Interviewer: What surface of the target does this binder cover?

Designer: It covers a largely hydrophobic patch on an anti-sigma factor antagonist from Micrococcales. Helices supply isoleucine and valine side chains, with serine, acidic residues and stretches of loop alongside. Every structure and shift in binding described here is a computer prediction, with no measurement behind it.

Interviewer: The target sequence is: MAADESGGIALRERTDASVVEVWGEIDVAMRSQAGAALATLLQRDLPVVVDMSGVTFMDSTGIAFLVQLASIGRAEGLAVTMVDPPAAVAEVLDIIGIAEIFDREPAAV

The binder, a nanobody, starts as: QLQLVESGGGLVQAGGSMRLSCAASRNTGNFLVGWHRQAPGKQRELVAKIEGTETDYADSVKGRFTISRDNTKNTVYLQMNSLKVEDTAVYYCAALNFDTMKVYWGQGTQVTVSS

Here is the predicted structure of the unmutated complex.
């Protein structure tokens, strides 16, 4: 069923970080993938890198995922770095007031 | 298409009050609506936002500013009390439609707080 998905969310484990890769069109179909990634990064308790370089579109489901990441980072004291978000996504994060929670420096990963 | 028009800005003495209005060309009850401000030489920052009945504020304005909505007039307000010189900025109204992910901005209204 992977051929029916126009995008995805996956966590890649690194020794020093959890790299959450996000690509394509993110909508309600990715809710299960988002939940799995959140559960894993919580268990790993390491800095999080959100690589959005492959994202072409993100609806409210995708934005909710980013809000949850920001909330977890704040609550657990985990550093969260966002890499290459599309301008449209960055603007939405600015309007809702959470853009500043994500570190915007290039990740070492 | 949505048009947003800010009004109510102007000159006010420190310690004073002012209410800004953001008139929308159609109903924005299902939108997230926010007030942002930009002082000369600074980045634009979120001041207050409202989504449904939920409101949130920047730390610098908590207790002094109140955002409210009148859906019968398609208008969102920002009541600003106990104004400080640091509140001097152009204030912008913005709206986000989560159904379309489209963002709309007004043209801004100047607020100048003199000591």
């Amino acid at each position: 069923m992977a051929a029916d998905e126009s995008g995805g969310i996956a966590l890649r484990e690194r020794t020093d970080a959890s790299v959450v890769e996000v690509w394509g069109e993110i909508d309600v179909a990715m809710r299960s993938q988002a939940g799995a990634a959140l559960a894993t990064l919580l268990q790993r308790d390491l800095p999080v890198v959100v690589d959005m370089s492959g994202v072409t579109f993100m609806d409210s489901t995708g934005i909710a995922f980013l809000v949850q990441l920001a909330s977890i980072g704040r609550a657990e004291g985990l550093a969260v770095t966002m890499v290459d978000p599309p301008a449209a996504v960055a603007e939405v994060l600015d309007i809702i007031g959470i853009a500043e929670i994500f570190d915007r420096e290039p990740a070492a990963v | 298409q949505l048009q947003l028009v800010e009004s109510g800005g102007g000159l006010v003495q420190a310690g004073g009050s002012m209410r800004l209005s953001c008139a929308a060309s159609r109903n924005t009850g299902n939108f997230l609506v926010g007030w942002h401000r930009q002082a000369p030489g600074k980045q634009r920052e979120l001041v207050a936002k409202i989504e449904g009945t939920e409101t949130d504020y920047a730390d610098s304005v908590k207790g002094r500013f109140t955002i409210s909505r009148d859906n019968t007039k398609n208008t969102v307000y920002l009541q600003m009390n106990s104004l400080k010189v640091e509140d001097t900025a152009v204030y912008y109204c913005a709206a986000l439609n989560f159904d379309t992910m489209k963002v709309y901005w007004g043209q801004g209204t100047q607020v100048t707080v003199s000591s």

With residues numbered sequentially along each chain, how do the two meet?

Designer: The binder's CDR3 loop contributes Ala94, Leu96, Phe98, Met101 and Val103. Leu32 of CDR1 and Lys49 of CDR2 also touch the target, as do framework residues His36, Leu46 and Trp105. This design is the current lead until a change improves on it.

Interviewer: How does the first round go, with arginine in place of the binder's Leu96?

Designer: It is predicted to be very harmful. Leucine rests against the target's Val92, while the arginine variant has no reliable modelled pose. A charge is probably hard to accommodate in such greasy surroundings.

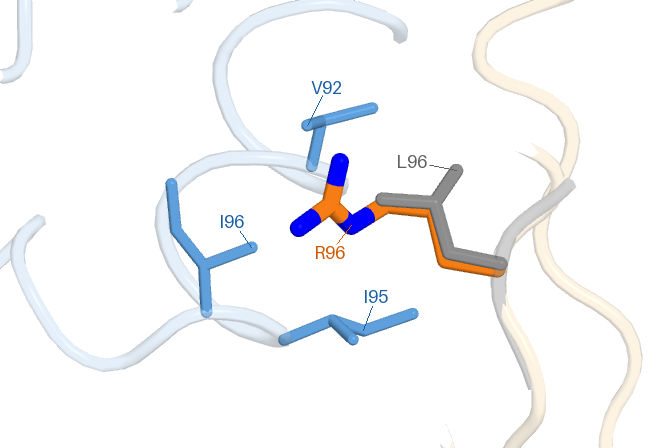
Arginine (orange) in place of binder Leu96 (gray), laid onto the earlier design's pose, with target Val92, Ile95 and Ile96 in blue. The close-ups each come from a single predicted structure, whose polar contacts are dashed; a bond that most other predictions lack is treated as absent in the text.

Interviewer: What about leucine in place of the binder's Val103?

Designer: That change is predicted to be strongly harmful. Valine lies against the target's Glu91 and Ile95, and with leucine the binder cannot be placed with confidence. Both side chains are hydrophobic, so shape may be the issue.

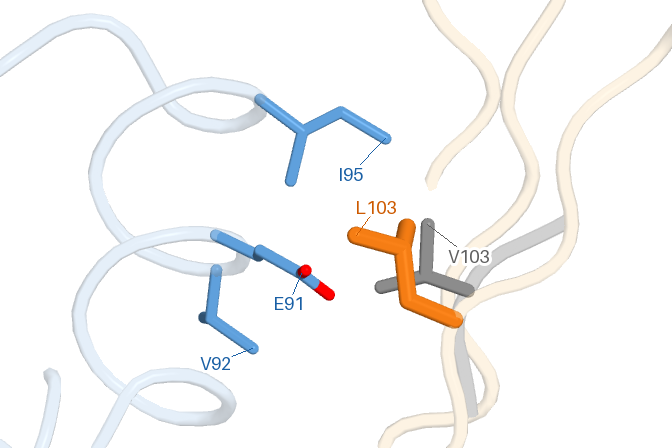
Leucine in place of binder Val103, with target Glu91, Val92 and Ile95.

Interviewer: And histidine in place of the binder's Leu96?

Designer: The prediction is that it is very harmful. No dependable arrangement emerges to show what becomes of the contact with target Val92. A flat, polar ring seems a poor substitute for branched hydrocarbon.

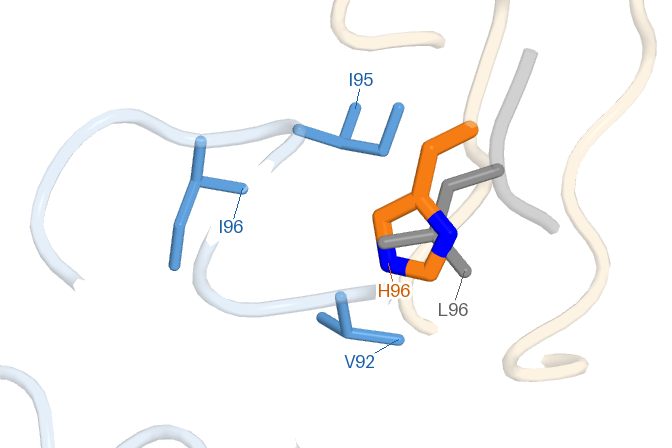
Histidine in place of binder Leu96, beside target Val92, Ile95 and Ile96.

Interviewer: What does phenylalanine in place of that same Leu96 do?

Designer: It is predicted to be harmful, though less so than arginine or histidine. Its pose is also uncertain. It may retain some of the nonpolar character that suits target Val92 without matching leucine's fit.

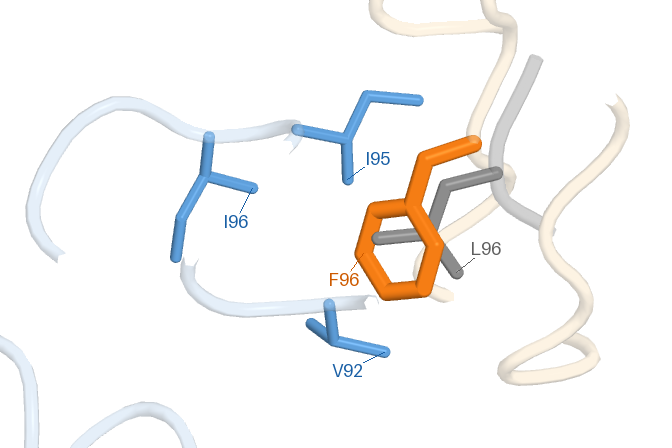
Phenylalanine in place of binder Leu96, with target Val92, Ile95 and Ile96.

Interviewer: How does arginine in place of the binder's Met101 fare?

Designer: This one is predicted to be severely harmful. Methionine nestles among the target's Asp59, Ser60, Ile63 and Val92, whereas arginine yields no trustworthy complex. Pairing with the aspartate might look attractive, but the hydrophobic neighbours probably disfavor a charge.

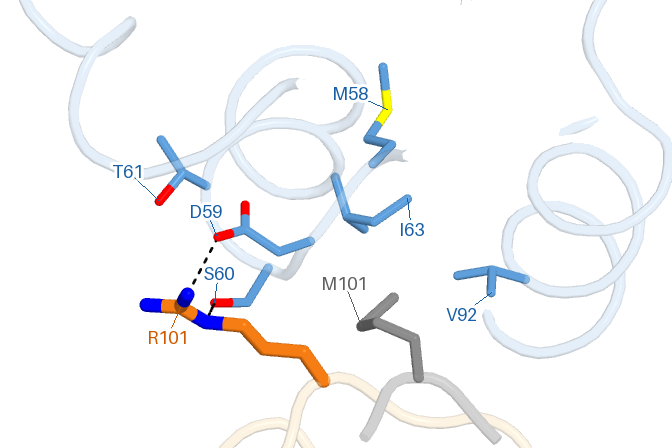
Arginine in place of binder Met101, with target residues including Asp59, Ser60, Ile63 and Val92.

Interviewer: And asparagine in place of the binder's Met101?

Designer: Asparagine is predicted to be very harmful too, and it leaves the binder's placement unresolved. Short and polar, it presumably cannot reproduce methionine's reach to target Ile63 and Val92.

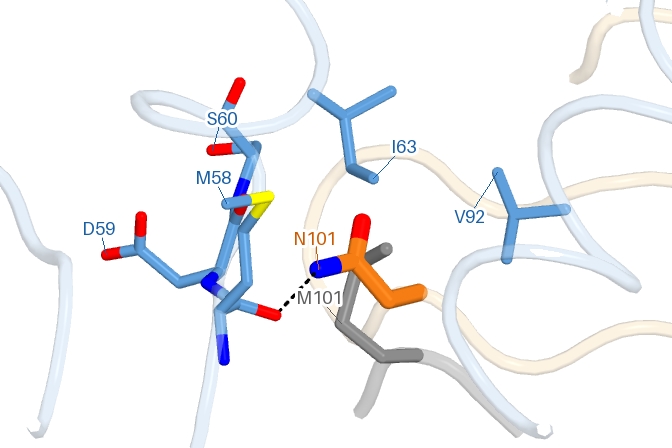
Asparagine in place of binder Met101, with target Met58, Asp59, Ser60, Ile63 and Val92.

Interviewer: In CDR2, what happens with valine in place of Lys49?

Designer: The change is predicted to be harmful. Lysine leans on the target's Ile96 and hydrogen-bonds to its backbone. The variant's geometry is uncertain, but a valine side chain cannot donate that bond, which may account for the cost.

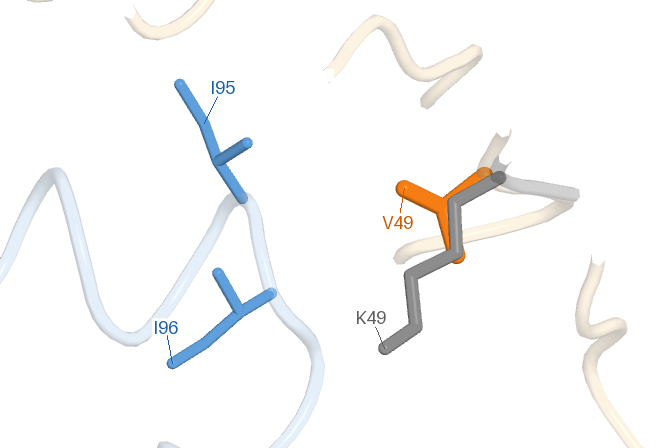
Valine in place of binder Lys49, with target Ile95 and Ile96.

Interviewer: In CDR1, what about methionine in place of Leu32?

Designer: It is predicted to be harmless, about level with the current lead. Leucine touches target Ile96, and methionine reaches Ile95 as well, but the binder's Trp105 loses its own contact with Ile95. Gain and loss may cancel, and the change is not kept.

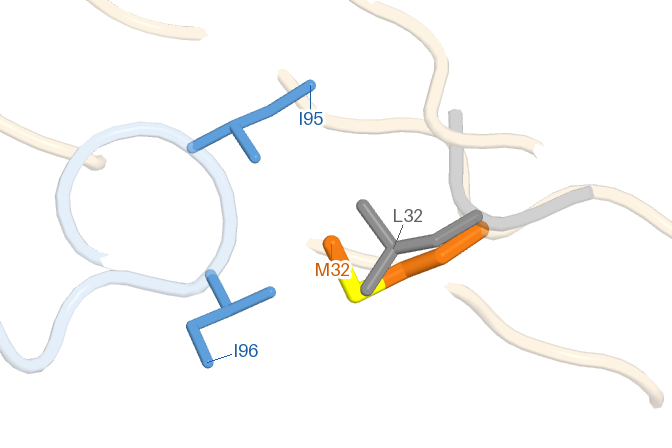
Methionine in place of binder Leu32, with target Ile95 and Ile96.

Interviewer: Back in CDR3, how does arginine in place of Phe98 do?

Designer: Its predicted effect is harmful. The phenylalanine ring sits against target Ser60, and the arginine version has no convincing pose. A flexible, charged chain may cover that spot less well than a ring.

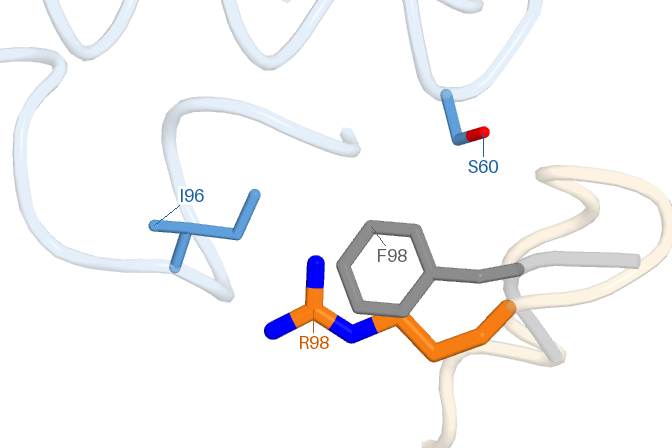
Arginine in place of binder Phe98, with target Ser60 and Ile96.

Interviewer: What comes of glutamate in place of the binder's Val103?

Designer: It is predicted to be highly harmful. Its contacts cannot be read reliably, but valine's partners on the target suggest a reason: Glu91 could repel another negative charge, and Ile95 offers it no compensation.

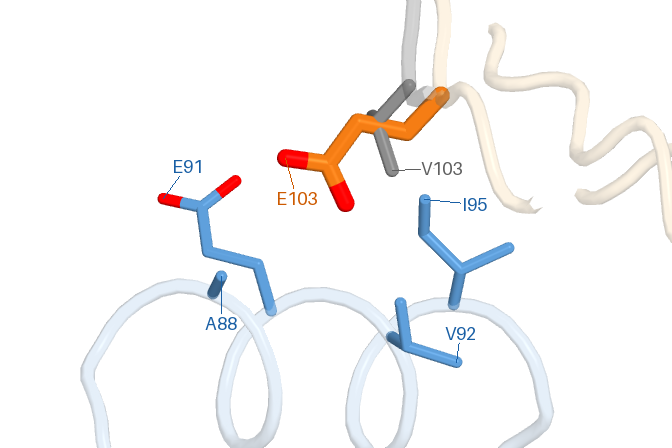
Glutamate in place of binder Val103, with target Ala88, Glu91, Val92 and Ile95.

Interviewer: And methionine in place of the binder's Leu96?

Designer: Conservative as it looks, it is predicted to be very harmful. There is no settled pose to compare with leucine's packing against target Val92. Hydrophobicity alone appears insufficient here.

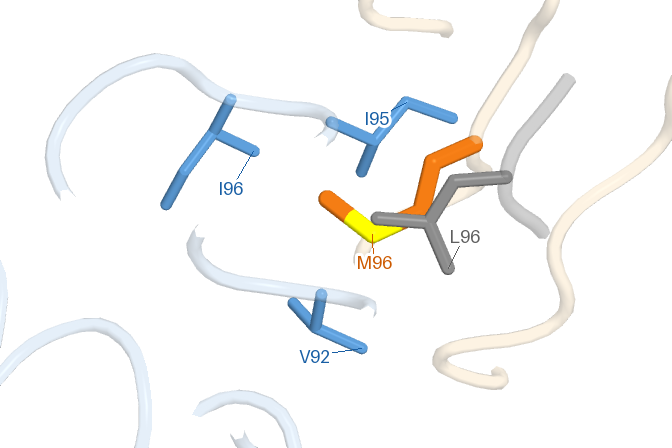
Methionine in place of binder Leu96, with target Val92, Ile95 and Ile96.

Interviewer: What about lysine in place of the binder's Met101?

Designer: Lysine is predicted to be strongly harmful, with the binding arrangement left in doubt. It is long and flexible like methionine, so the likely trouble is bringing a charged tip toward target Ile63 and Val92.

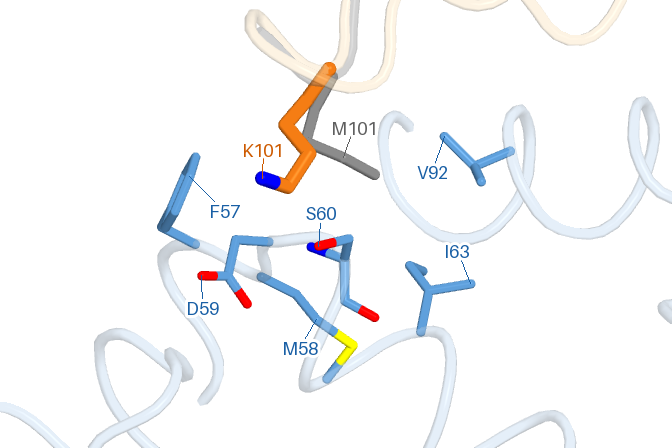
Lysine in place of binder Met101, laid onto the earlier design's pose, with target residues including Asp59, Ser60, Ile63 and Val92.

Interviewer: How does isoleucine in place of the binder's Lys49 compare with the current lead?

Designer: It is predicted to be harmful. Isoleucine only grazes the target's Ile95 and Ile96, and lysine's hydrogen bond to the backbone is gone. Together with valine, this suggests that the position needs reach and a hydrogen-bond donor, even beside hydrophobic residues.

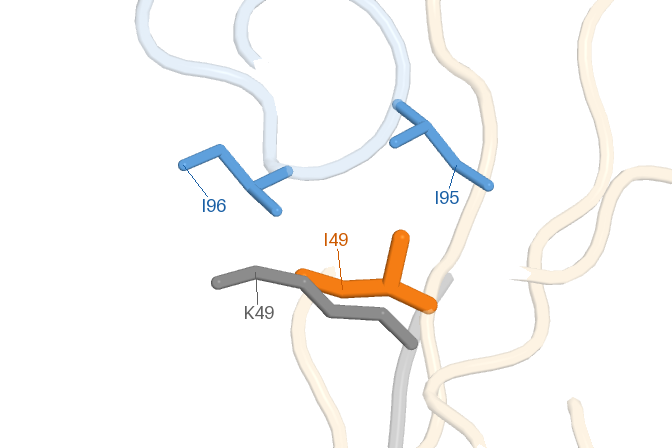
Isoleucine in place of binder Lys49, with target Ile95 and Ile96.

Interviewer: And tryptophan in place of the binder's Leu96?

Designer: That is predicted to be severely harmful, and no credible docked arrangement results. The double ring may be too bulky for the space leucine fills beside target Val92. The starting design remains the current lead.

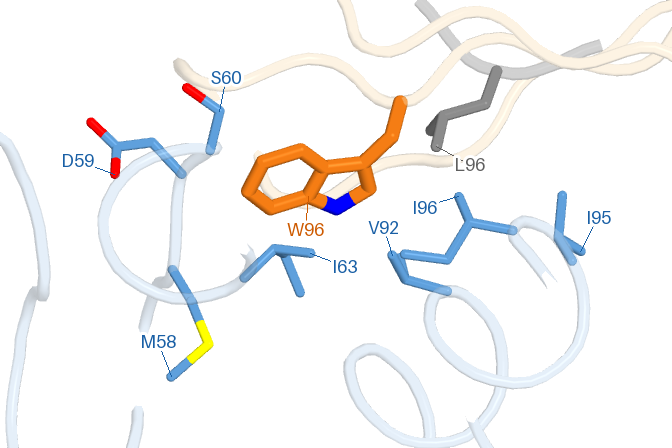
Tryptophan in place of binder Leu96, with target residues including Ile63, Val92, Ile95 and Ile96.

Interviewer: What about tryptophan in place of the binder's Phe98?

Designer: This change is predicted to be helpful. Tryptophan keeps phenylalanine's contact with target Ser60 and extends to Ile63 and Ile96, so the larger ring probably covers more of the hydrophobic patch. The Trp98 variant becomes the current lead.

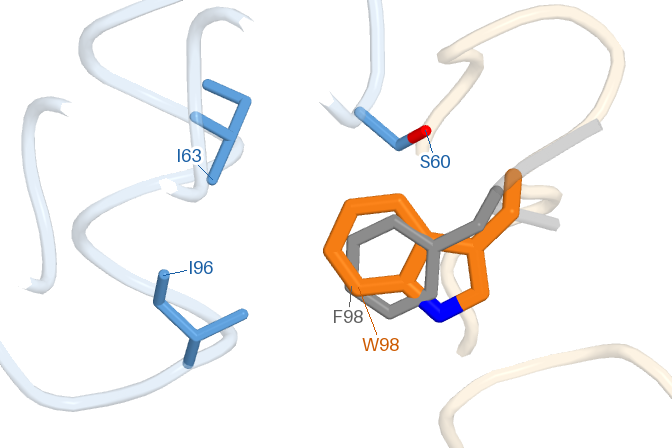
Tryptophan in place of binder Phe98, with target Ser60, Ile63 and Ile96.

Interviewer: On that design, what does lysine in place of Val103 do?

Designer: It is predicted to be very harmful. Lysine touches target Glu91, Val92 and Ile95, just as valine does in the current lead, but the binder shifts and its Ala94 loses contact with Ile95. No salt bridge to Glu91 appears, and the disturbed fit may explain the cost.

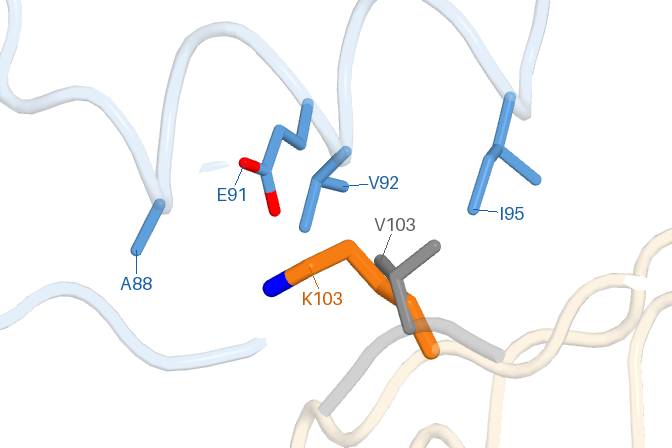
Lysine in place of binder Val103, with target Ala88, Glu91, Val92 and Ile95.

Interviewer: How does lysine in place of Met101 fare now that the binder carries Trp98?

Designer: Again it is predicted to be strongly harmful. Methionine here contacts the target's Phe57, Asp59, Ser60 and Val92, while the lysine variant cannot be positioned reliably. The larger ring nearby does not seem to make a charge acceptable.

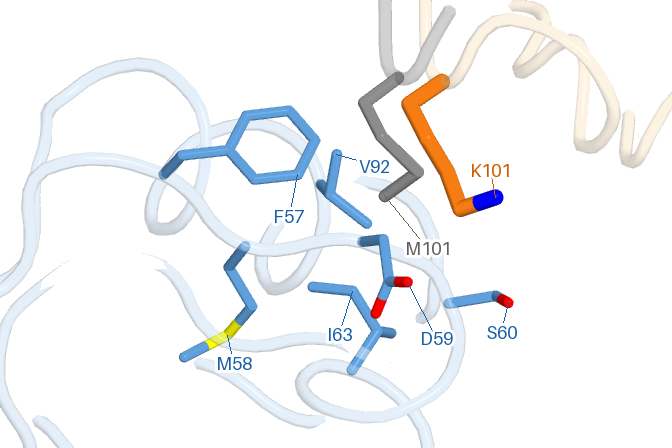
Lysine in place of binder Met101, with target residues including Phe57, Asp59, Ser60 and Val92.

Interviewer: And tyrosine in place of the binder's Val103?

Designer: Tyrosine is predicted to be helpful, and it joins Trp98 in the current lead. It keeps the contacts with target Glu91 and Ile95 and trades Val92 for Ala88. Elsewhere, the binder's framework Arg44 gains a salt bridge to Glu91. Given leucine's result, extra bulk is an unlikely explanation on its own. A flat ring with a polar tip may suit this partly charged helix face, and the salt bridge may contribute.

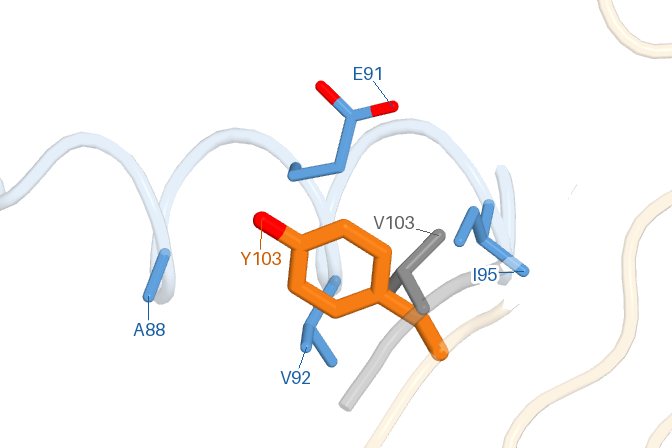
Tyrosine in place of binder Val103, with target Ala88, Glu91, Val92 and Ile95.

Interviewer: What happens with valine in place of Ala94, at the start of CDR3?

Designer: The predicted effect is helpful, and the change is carried forward. Both residues contact target Ile95, but valine's extra methyl groups probably fill the space better. The binder's Tyr103 also exchanges its contact with target Ala88 for one with Val92, so part of the benefit could be indirect.

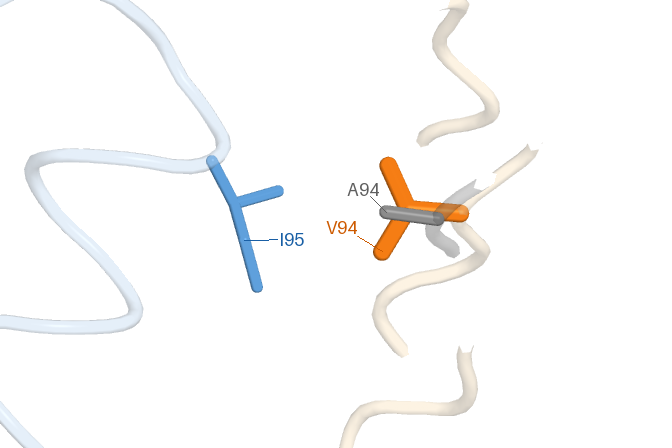
Valine in place of binder Ala94, with target Ile95.

Interviewer: Which design is best overall?

Designer: The one combining Val94, Trp98 and Tyr103. It is predicted to be far better than the start, and its interface is modelled with confidence.

Its sequence is: QLQLVESGGGLVQAGGSMRLSCAASRNTGNFLVGWHRQAPGKQRELVAKIEGTETDYADSVKGRFTISRDNTKNTVYLQMNSLKVEDTAVYYCVALNWDTMKYYWGQGTQVTVSS

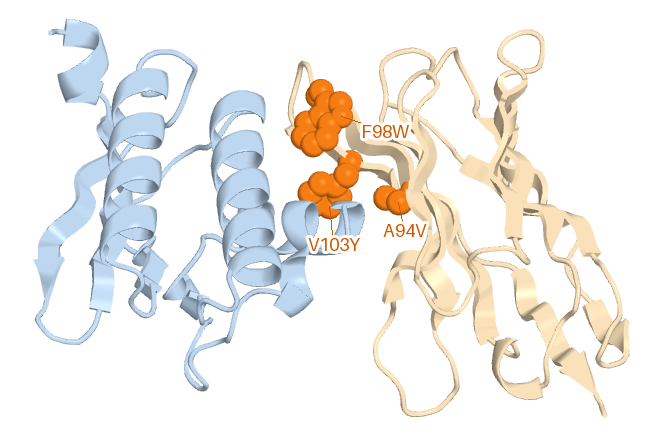
The whole final complex, with the target pale blue, the binder pale orange and the side chains that differ from the start as orange spheres.

Interviewer: So what does this target want from a binder?

Designer: The predictions favor closely fitted, uncharged CDR3 side chains over the target's Ile63, Val92, Ile95 and Ile96. On the binder, that means a small branched valine at 94, leucine at 96, a broad tryptophan ring at 98, a flexible nonpolar methionine at 101 and an aromatic tyrosine at 103. Binder position 32 accepts leucine or methionine.

Polar contacts surround that core. The binder's Lys49 and His36 hydrogen-bond to the backbone of target Ile96 and Ile95, respectively. Its Trp105 hydrogen-bonds to target Glu91, and its Arg44 forms salt bridges with target Glu91 and Asp94. Of these binder residues only Lys49 is varied, and the predictions favor keeping it over a branched hydrophobic residue.

They disfavor the charged replacements tried at binder positions 96, 98, 101 and 103, even with an opposite charge nearby, as well as histidine at 96 and asparagine at 101. They also argue against treating hydrophobic side chains as interchangeable: methionine or an aromatic ring at 96, and leucine at 103, are all predicted to be harmful.